Student: The target is a cysteine methyltransferase from Gammaproteobacteria: MKHDDQLRIYSVLNAIPSGLVTSYGCVATLAQLPRGARQVGRLLSQLPAETTLPWHRVLRADGAIAFPQNSPSYRRQLQQLESEGVTVTQGRVDLSEFGWKG

The starting nanobody is: QVQLVESGGALVQPGGSLRLSCAASGFPVSIASSRWYRQAPGKEREWVAGMQKRDGKTSYEDSVKGRFTISRDDARNTVYLQMNSLKPEDTAVYYCNVPRGDLYWGQGTQVTVSS

Predicted complex (target, then binder):
């Protein structure tokens, strides 16, 4: 992944408001990476544990949290979303309601 | 055009009650989840309570559970926050909010809990 692509992805992440969410595909589109959803997911998975980037606001296209429900990453994402007023039901957020359109 | 106007904030003694109102225009409140946030001096805005559009289920931040109740009056296009057993730490500007592709905020209403 090119350095400029990473910077654009970080800028998109920082623009997602607290209390809204988006998908990996929408982040890729806003970062000018057509069909780049998997690249976004790979980049976010490589972020250090202490990151301040709001990776928790990014979900799969169907609104699902991308981590296994028994994993620490799932629990952390769930807690952060709920603390921002985003409803999570059985691992899924309703994107028609909480989706950010950029 | 979406507009939200909060009202009902006041100075109250600890243990008192207030009902905040959020009058909405430009959309029916029944088609969106409604949320209340608050911002205390020197702190970031934080979520307090929410009501889901689909089934009206409510949720609350832990420190307000059992004391605050969110509700909605579709005929008046208004969202409410009933606040009981108020504590000094509830002092903040209260904002209502709906998520509709972006976030919409009003000017807020000041609640002050002091003896």
């Amino acid at each position: 992944m090119k350095h400029d692509d990473q910077l654009r992805i970080y800028s998109v992440l920082n623009a997602i408001p607290s209390g809204l969410v988006t998908s990996y595909g929408c982040v890729a589109t806003l970062a000018q990476l057509p069909r780049g959803a998997r690249q976004v997911g790979r980049l976010l998975s490589q972020l250090p544990a202490e990151t301040t980037l709001p990776w928790h606001r990014v979900l799969r296209a169907d609104g699902a949290i991308a981590f296994p429900q028994n994993s620490p990453s799932y629990r952390r994402q769930l807690q952060q979303l709920e603390s921002e007023g985003v409803t999570v039901t059985q691992g899924r957020v309703d994107l028609s309601e909480f989706g950010w359109k950029g | 055009q979406v507009q939200l106007v909060e009202s009902g904030g006041a100075l109250v003694q600890p243990g008192g009650s207030l009902r905040l109102s959020c009058a909405a225009s430009g959309f029916p409140v029944s088609i969106a989840s409604s949320r209340w946030y608050r911002q205390a001096p020197g702190k970031e805005r934080e979520w307090v309570a929410g009501m889901q559009k689909r089934d009206g289920k409510t949720s609350y931040e832990d420190s307000v559970k059992g004391r605050f109740t969110i509700s909605r009056d579709d005929a008046r296009n208004t969202v409410y926050l009933q606040m009981n057993s108020l504590k000094p730490e509830d002092t903040a500007v209260y904002y209502c909010n709906v998520p509709r592709g972006d976030l919409y905020w009003g000017q807020g209403t000041q609640v002050t809990v002091s003896s």

Tutor: All structures and outcomes here are computed by a structural model, so they are plausible but unmeasured.

Student: Numbering each chain sequentially, what does G101A+L103D do in the binder's CDR3?

Tutor: G101 makes a backbone-to-backbone hydrogen bond with target K101, and L103 rests against target L20. The pair is predicted to be strongly deleterious, leaving no reliable pose. The loop may need glycine's flexibility, or a charge may sit badly beside L20; the two effects cannot be separated.

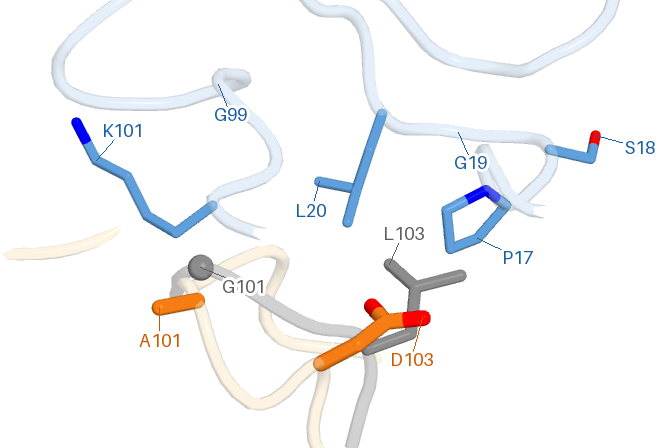
G101A+L103D overlaid on the earlier pose near target L20 and K101, with old side chains gray, new ones orange and target residues blue. Dashes in these pictures mark polar contacts in a single prediction; the text counts only contacts that most of the models share.

Student: What about S33A in CDR1?

Tutor: S33 hydrogen-bonds to target E97 through both backbone and side chain. By the model, this variant is far less likely to bind. No convincing complex forms, suggesting that this design depends on the hydroxyl to hold E97.

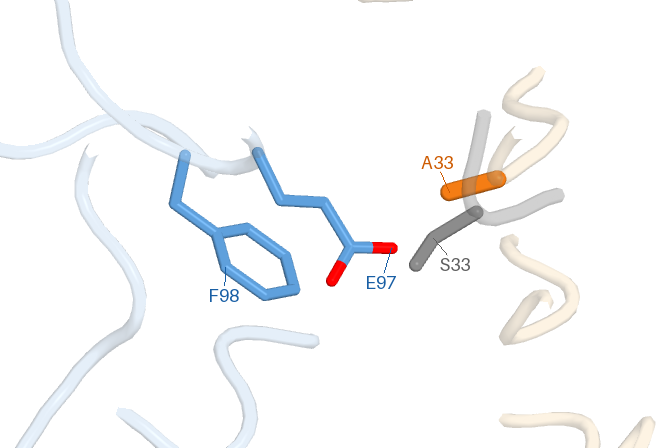
S33A beside target E97 and F98.

Student: And S33F?

Tutor: Replacing the same partner of target E97 with phenylalanine is predicted to be deleterious. The pose is again uncertain. The ring lacks the hydroxyl, though its nonpolar surface might explain why it costs less than alanine.

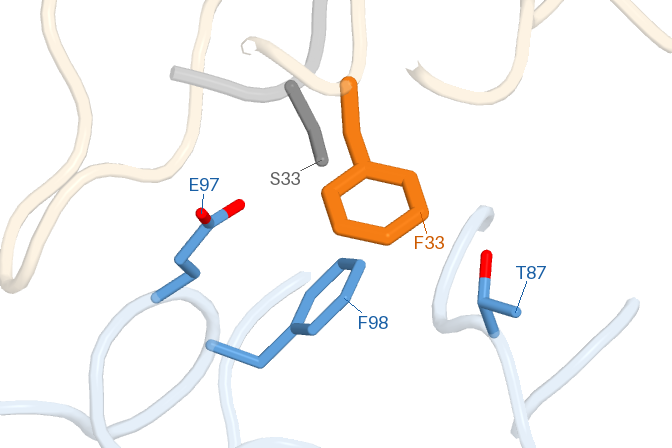
S33F near target T87, E97 and F98.

Student: How does L103N fare?

Tutor: It replaces the leucine lying against target L20, and the prediction is beneficial, making this the incumbent, the design that carries forward. N103 still touches L20, so the contacts don't explain the gain. A neutral amide may suit the nearby backbone of that target loop.

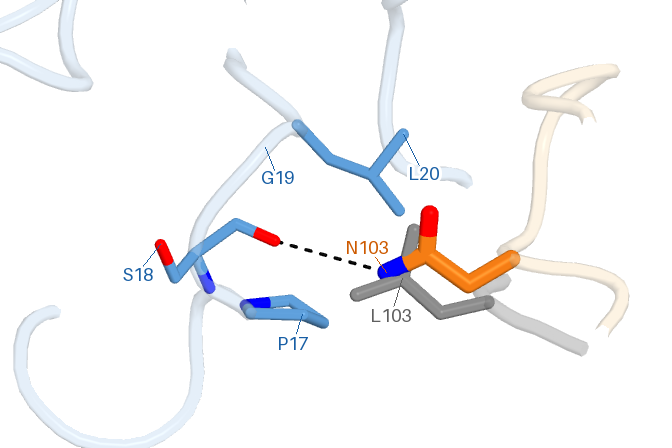
L103N beside target P17, S18, G19 and L20.

Student: What happens with R35L+R100N?

Tutor: R35, in CDR1, hydrogen-bonds to the backbones of target G19 and G85 and lies against both, as well as F98. R100, in CDR3, only grazes target E97. Predicted binding becomes much less likely, with no dependable pose. Leucine's side chain cannot donate hydrogen bonds, a probable cause, though R100N may contribute.

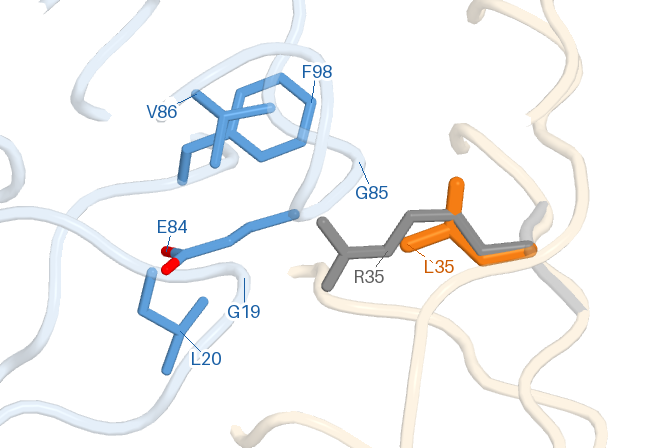
R35L overlaid on the earlier pose among target G19, G85 and F98.

Student: And R35I+D102N?

Tutor: This removes the same arginine along with CDR3's D102, which brushes target L20. The model rates it strongly deleterious and cannot place the binder confidently. Both variants with a hydrophobic residue at 35 point toward the lost backbone bonds, although neither isolates them.

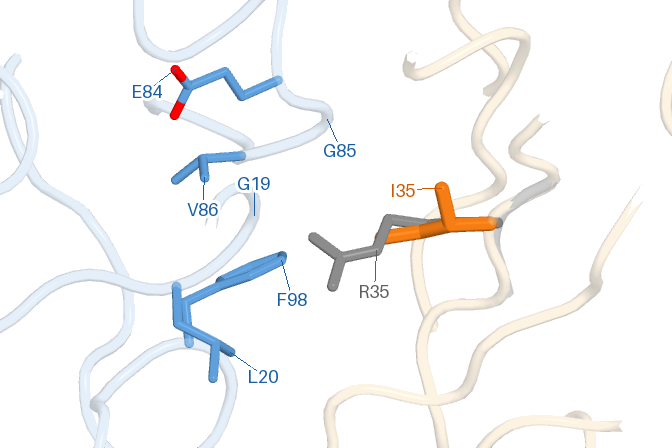
R35I overlaid on the earlier pose among target G19, G85 and F98.

Student: What does K53S do in CDR2?

Tutor: In the incumbent, K53 forms a salt bridge with target D94 and leans on E97. The mutation is predicted to be highly deleterious. No settled pose remains, perhaps because this design relies on lysine's charge to engage that acidic patch.

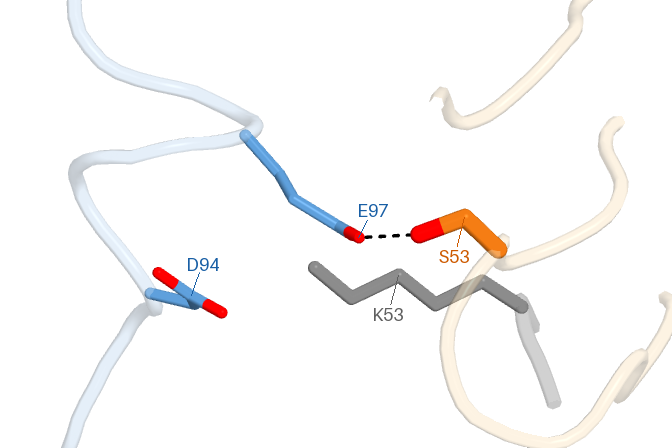
K53S near target D94 and E97.

Student: What about its neighbour, with Q52L?

Tutor: Q52 sits against target T87. The variant is more likely to bind, by the model, and becomes the incumbent. L52 keeps T87 and reaches target F98, while target E97 gains a salt bridge with binder K53 and a backbone hydrogen bond with binder R100. Leucine plausibly suits the threonine methyl and aromatic ring, settling the nearby loops.

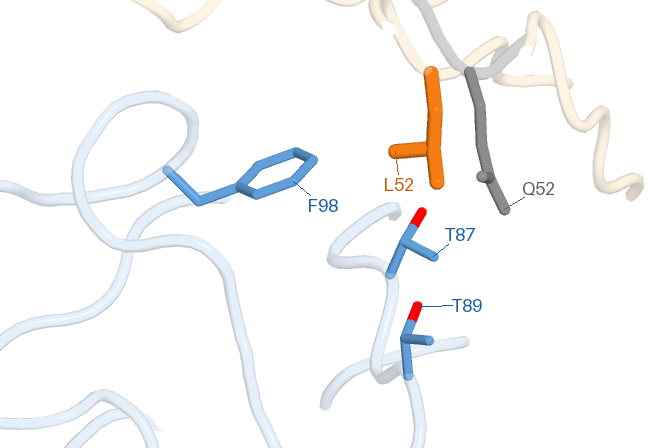
Q52L beside target T87, T89 and F98.

Student: How does A32V+L52E compare?

Tutor: A32, in CDR1, skims target E97, and L52 contacts target T87 and F98. The predicted effect is deleterious. V32 has no stable partner, and E52 keeps only T87. Binder R35 also loses F98 and R100 releases E97, although CDR3 gains hydrogen bonds to target S18 and K101. A carboxylate probably fits poorly in a nonpolar spot near acidic residues, but valine may share the blame.

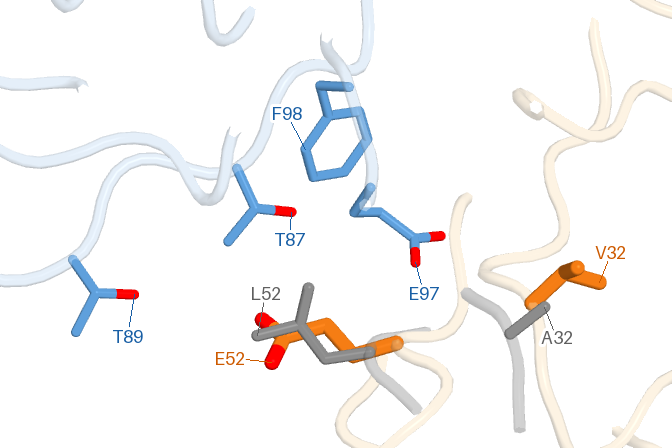
A32V+L52E near target T87, E97 and F98.

Student: And K53S+D102T?

Tutor: K53 now forms a salt bridge with target E97, while D102 has no lasting contact. Together the mutations are predicted to be beneficial, and both carry forward. S53 hydrogen-bonds to E97 through backbone and hydroxyl, and T102 grazes target L20. Binder R100 lets go of E97, but S33 meets target F98, and G101 and N103 bond to the backbones of target K101 and S18, respectively. K53S alone is very costly in the earlier setting, so L52, T102 or both may let serine work here.

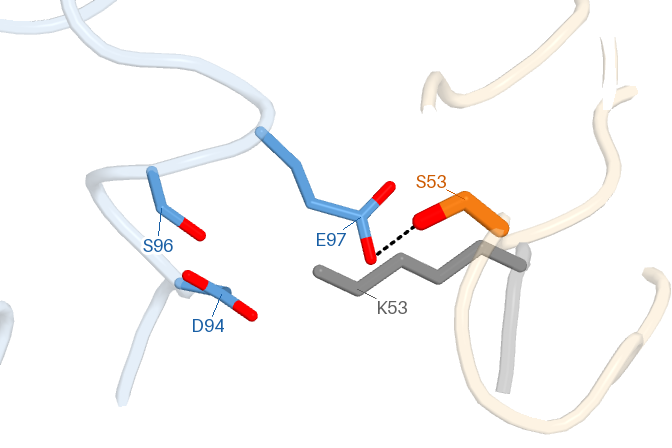
K53S beside target D94, S96 and E97.

Student: What comes of I31S+S33A in CDR1?

Tutor: I31 has no steady partner; S33 bonds to target E97 and touches F98. The model finds this variant more likely to bind, so it takes over as incumbent. S31 stays free, A33 keeps the backbone bond and F98, and binder L52 gains contact with E97. The hydroxyl may be dispensable now that binder S53 supplies one, though the gain could come from either mutation.

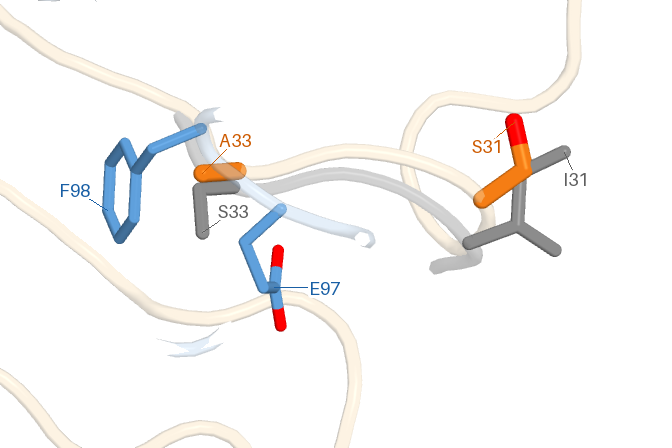
I31S+S33A near target E97 and F98.

Student: What about A33L?

Tutor: A33 holds target E97 through its backbone and nestles against F98. Leucine is predicted to be deleterious. It keeps F98 but loses the E97 bond. Binder P99 gains target L20, yet R35 loses packing against target G85 and F98, and L52 leaves target T87. The extra bulk probably nudges the interface out of alignment.

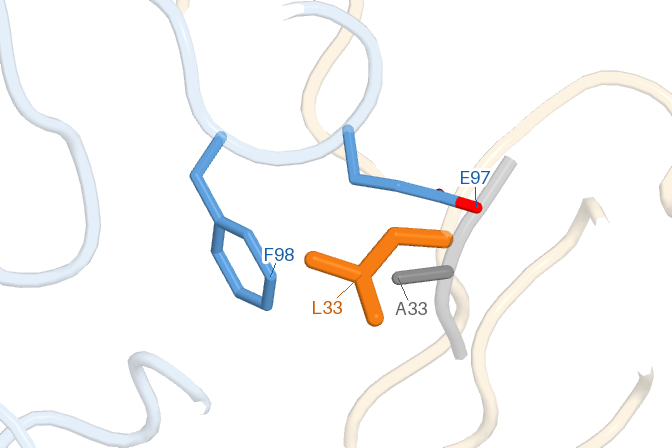
A33L beside target E97 and F98.

Student: How does R35K+G101H do?

Tutor: R35 links the backbones of target G19 and G85 and touches F98; G101 bonds to the backbone of target K101. This pair is far less likely to bind, by the model. K35 bonds to target G19 and E84 instead and loses F98. H101 loses the backbone bond and only brushes target L20, G99, W100 and K101. Charge alone may not replace arginine's broad, flat guanidinium, but losing glycine could matter as much.

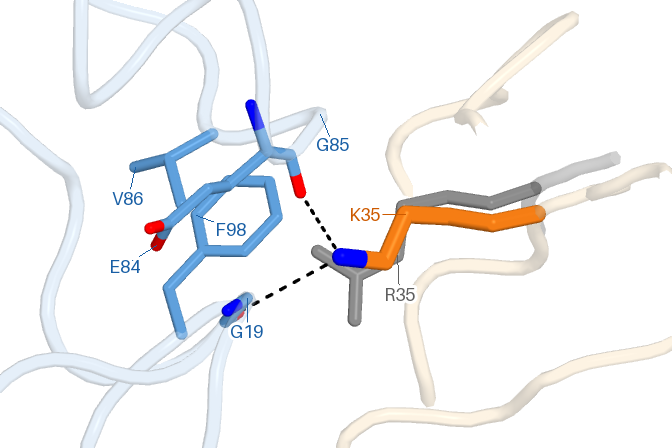
R35K among target G19, E84, G85 and F98.

Student: And S53E+S59N in CDR2?

Tutor: S53 hydrogen-bonds to target E97, and S59 lightly touches target T87. The prediction is severely deleterious, with no trustworthy pose. Repulsion between the new glutamate and target D94 and E97 is a likely reason, though S59N is not tested separately.

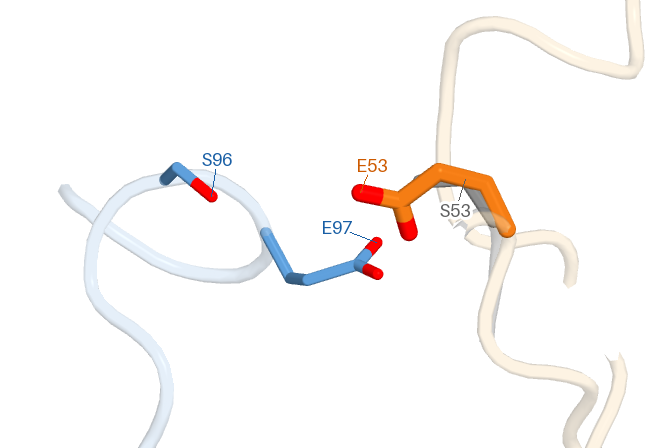
S53E overlaid on the earlier pose beside target S96 and E97.

Student: What does L52H+S59L do?

Tutor: L52 spans target T87, E97 and F98, while S59 just reaches T87. Binding is predicted to be less likely. Both new residues lie against T87, and H52 hydrogen-bonds to it, but H52 reaches neither E97 nor F98. The added bond apparently does not repay the loss of leucine's broader packing.

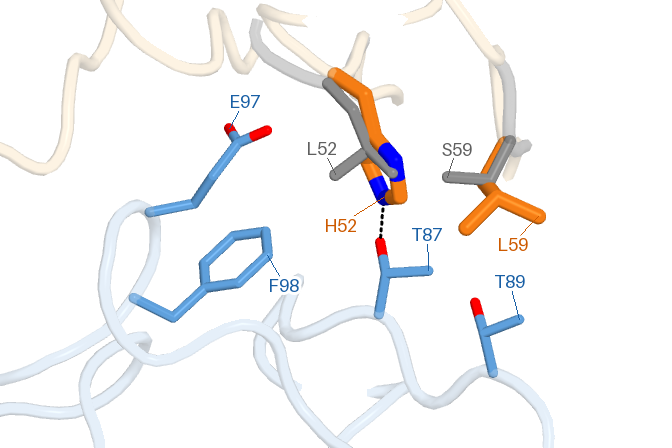
L52H+S59L near target T87, E97 and F98.

Student: What about A33S+R54K?

Tutor: Both old residues bond through their backbones to target E97. A33 also touches target F98, and R54, in CDR2, forms a salt bridge with target D94. The pair is predicted to be neutral, so the incumbent stays. Those contacts persist and S33 adds a hydroxyl bond to E97, while binder L52 loses touch with E97. Both conservative swaps seem tolerated, unless their effects cancel.

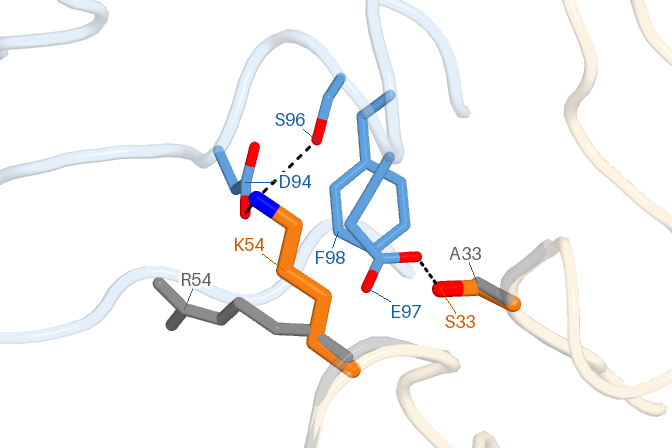
A33S+R54K near target D94, E97 and F98.

Student: Which design comes out best overall?

Tutor: The incumbent carries I31S+S33A+Q52L+K53S+D102T+L103N. By the model, it has a confident interface and is far more likely to bind than the start. Its sequence is: QVQLVESGGALVQPGGSLRLSCAASGFPVSSAASRWYRQAPGKEREWVAGMLSRDGKTSYEDSVKGRFTISRDDARNTVYLQMNSLKPEDTAVYYCNVPRGTNYWGQGTQVTVSS

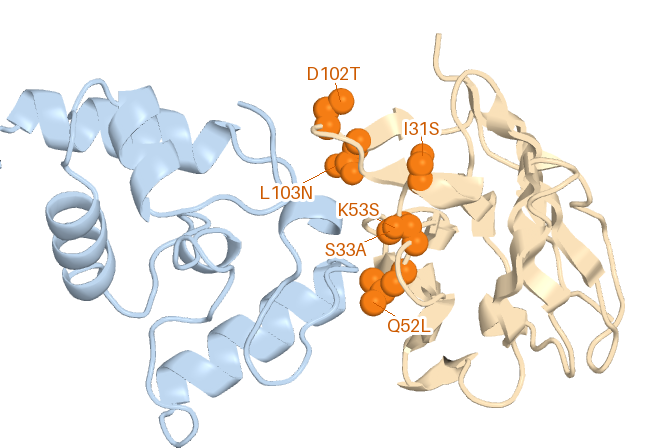
The final complex, with the target pale blue, the binder pale orange and side chains that differ from the start as orange spheres.

Student: So what does this target want from a binder?

Tutor: The predictions favor hydrogen bonds to its exposed backbone. Binder R35 links target G19 and G85, supported by framework Y37, which bonds to target E84, and W47, which covers E84 and G85. In CDR3, they favor glycine at 101 against target K101 and a neutral amide at 103 beside target S18 and L20, with P99 resting on target F98.

Around target T87 and F98, they favor leucine at binder position 52 and a small residue at 33. The target's acidic D94 and E97 suit donors and positive charge, here binder S53 and arginine or lysine at 54.

They argue against replacing R35, adding bulk at 33 or 101, or putting acidic residues at 52, 53 or 103, although much of that evidence comes from paired mutations. Serine at 53 and alanine at 33 are favored only alongside other changes, so judge each mutation in the design that will carry it.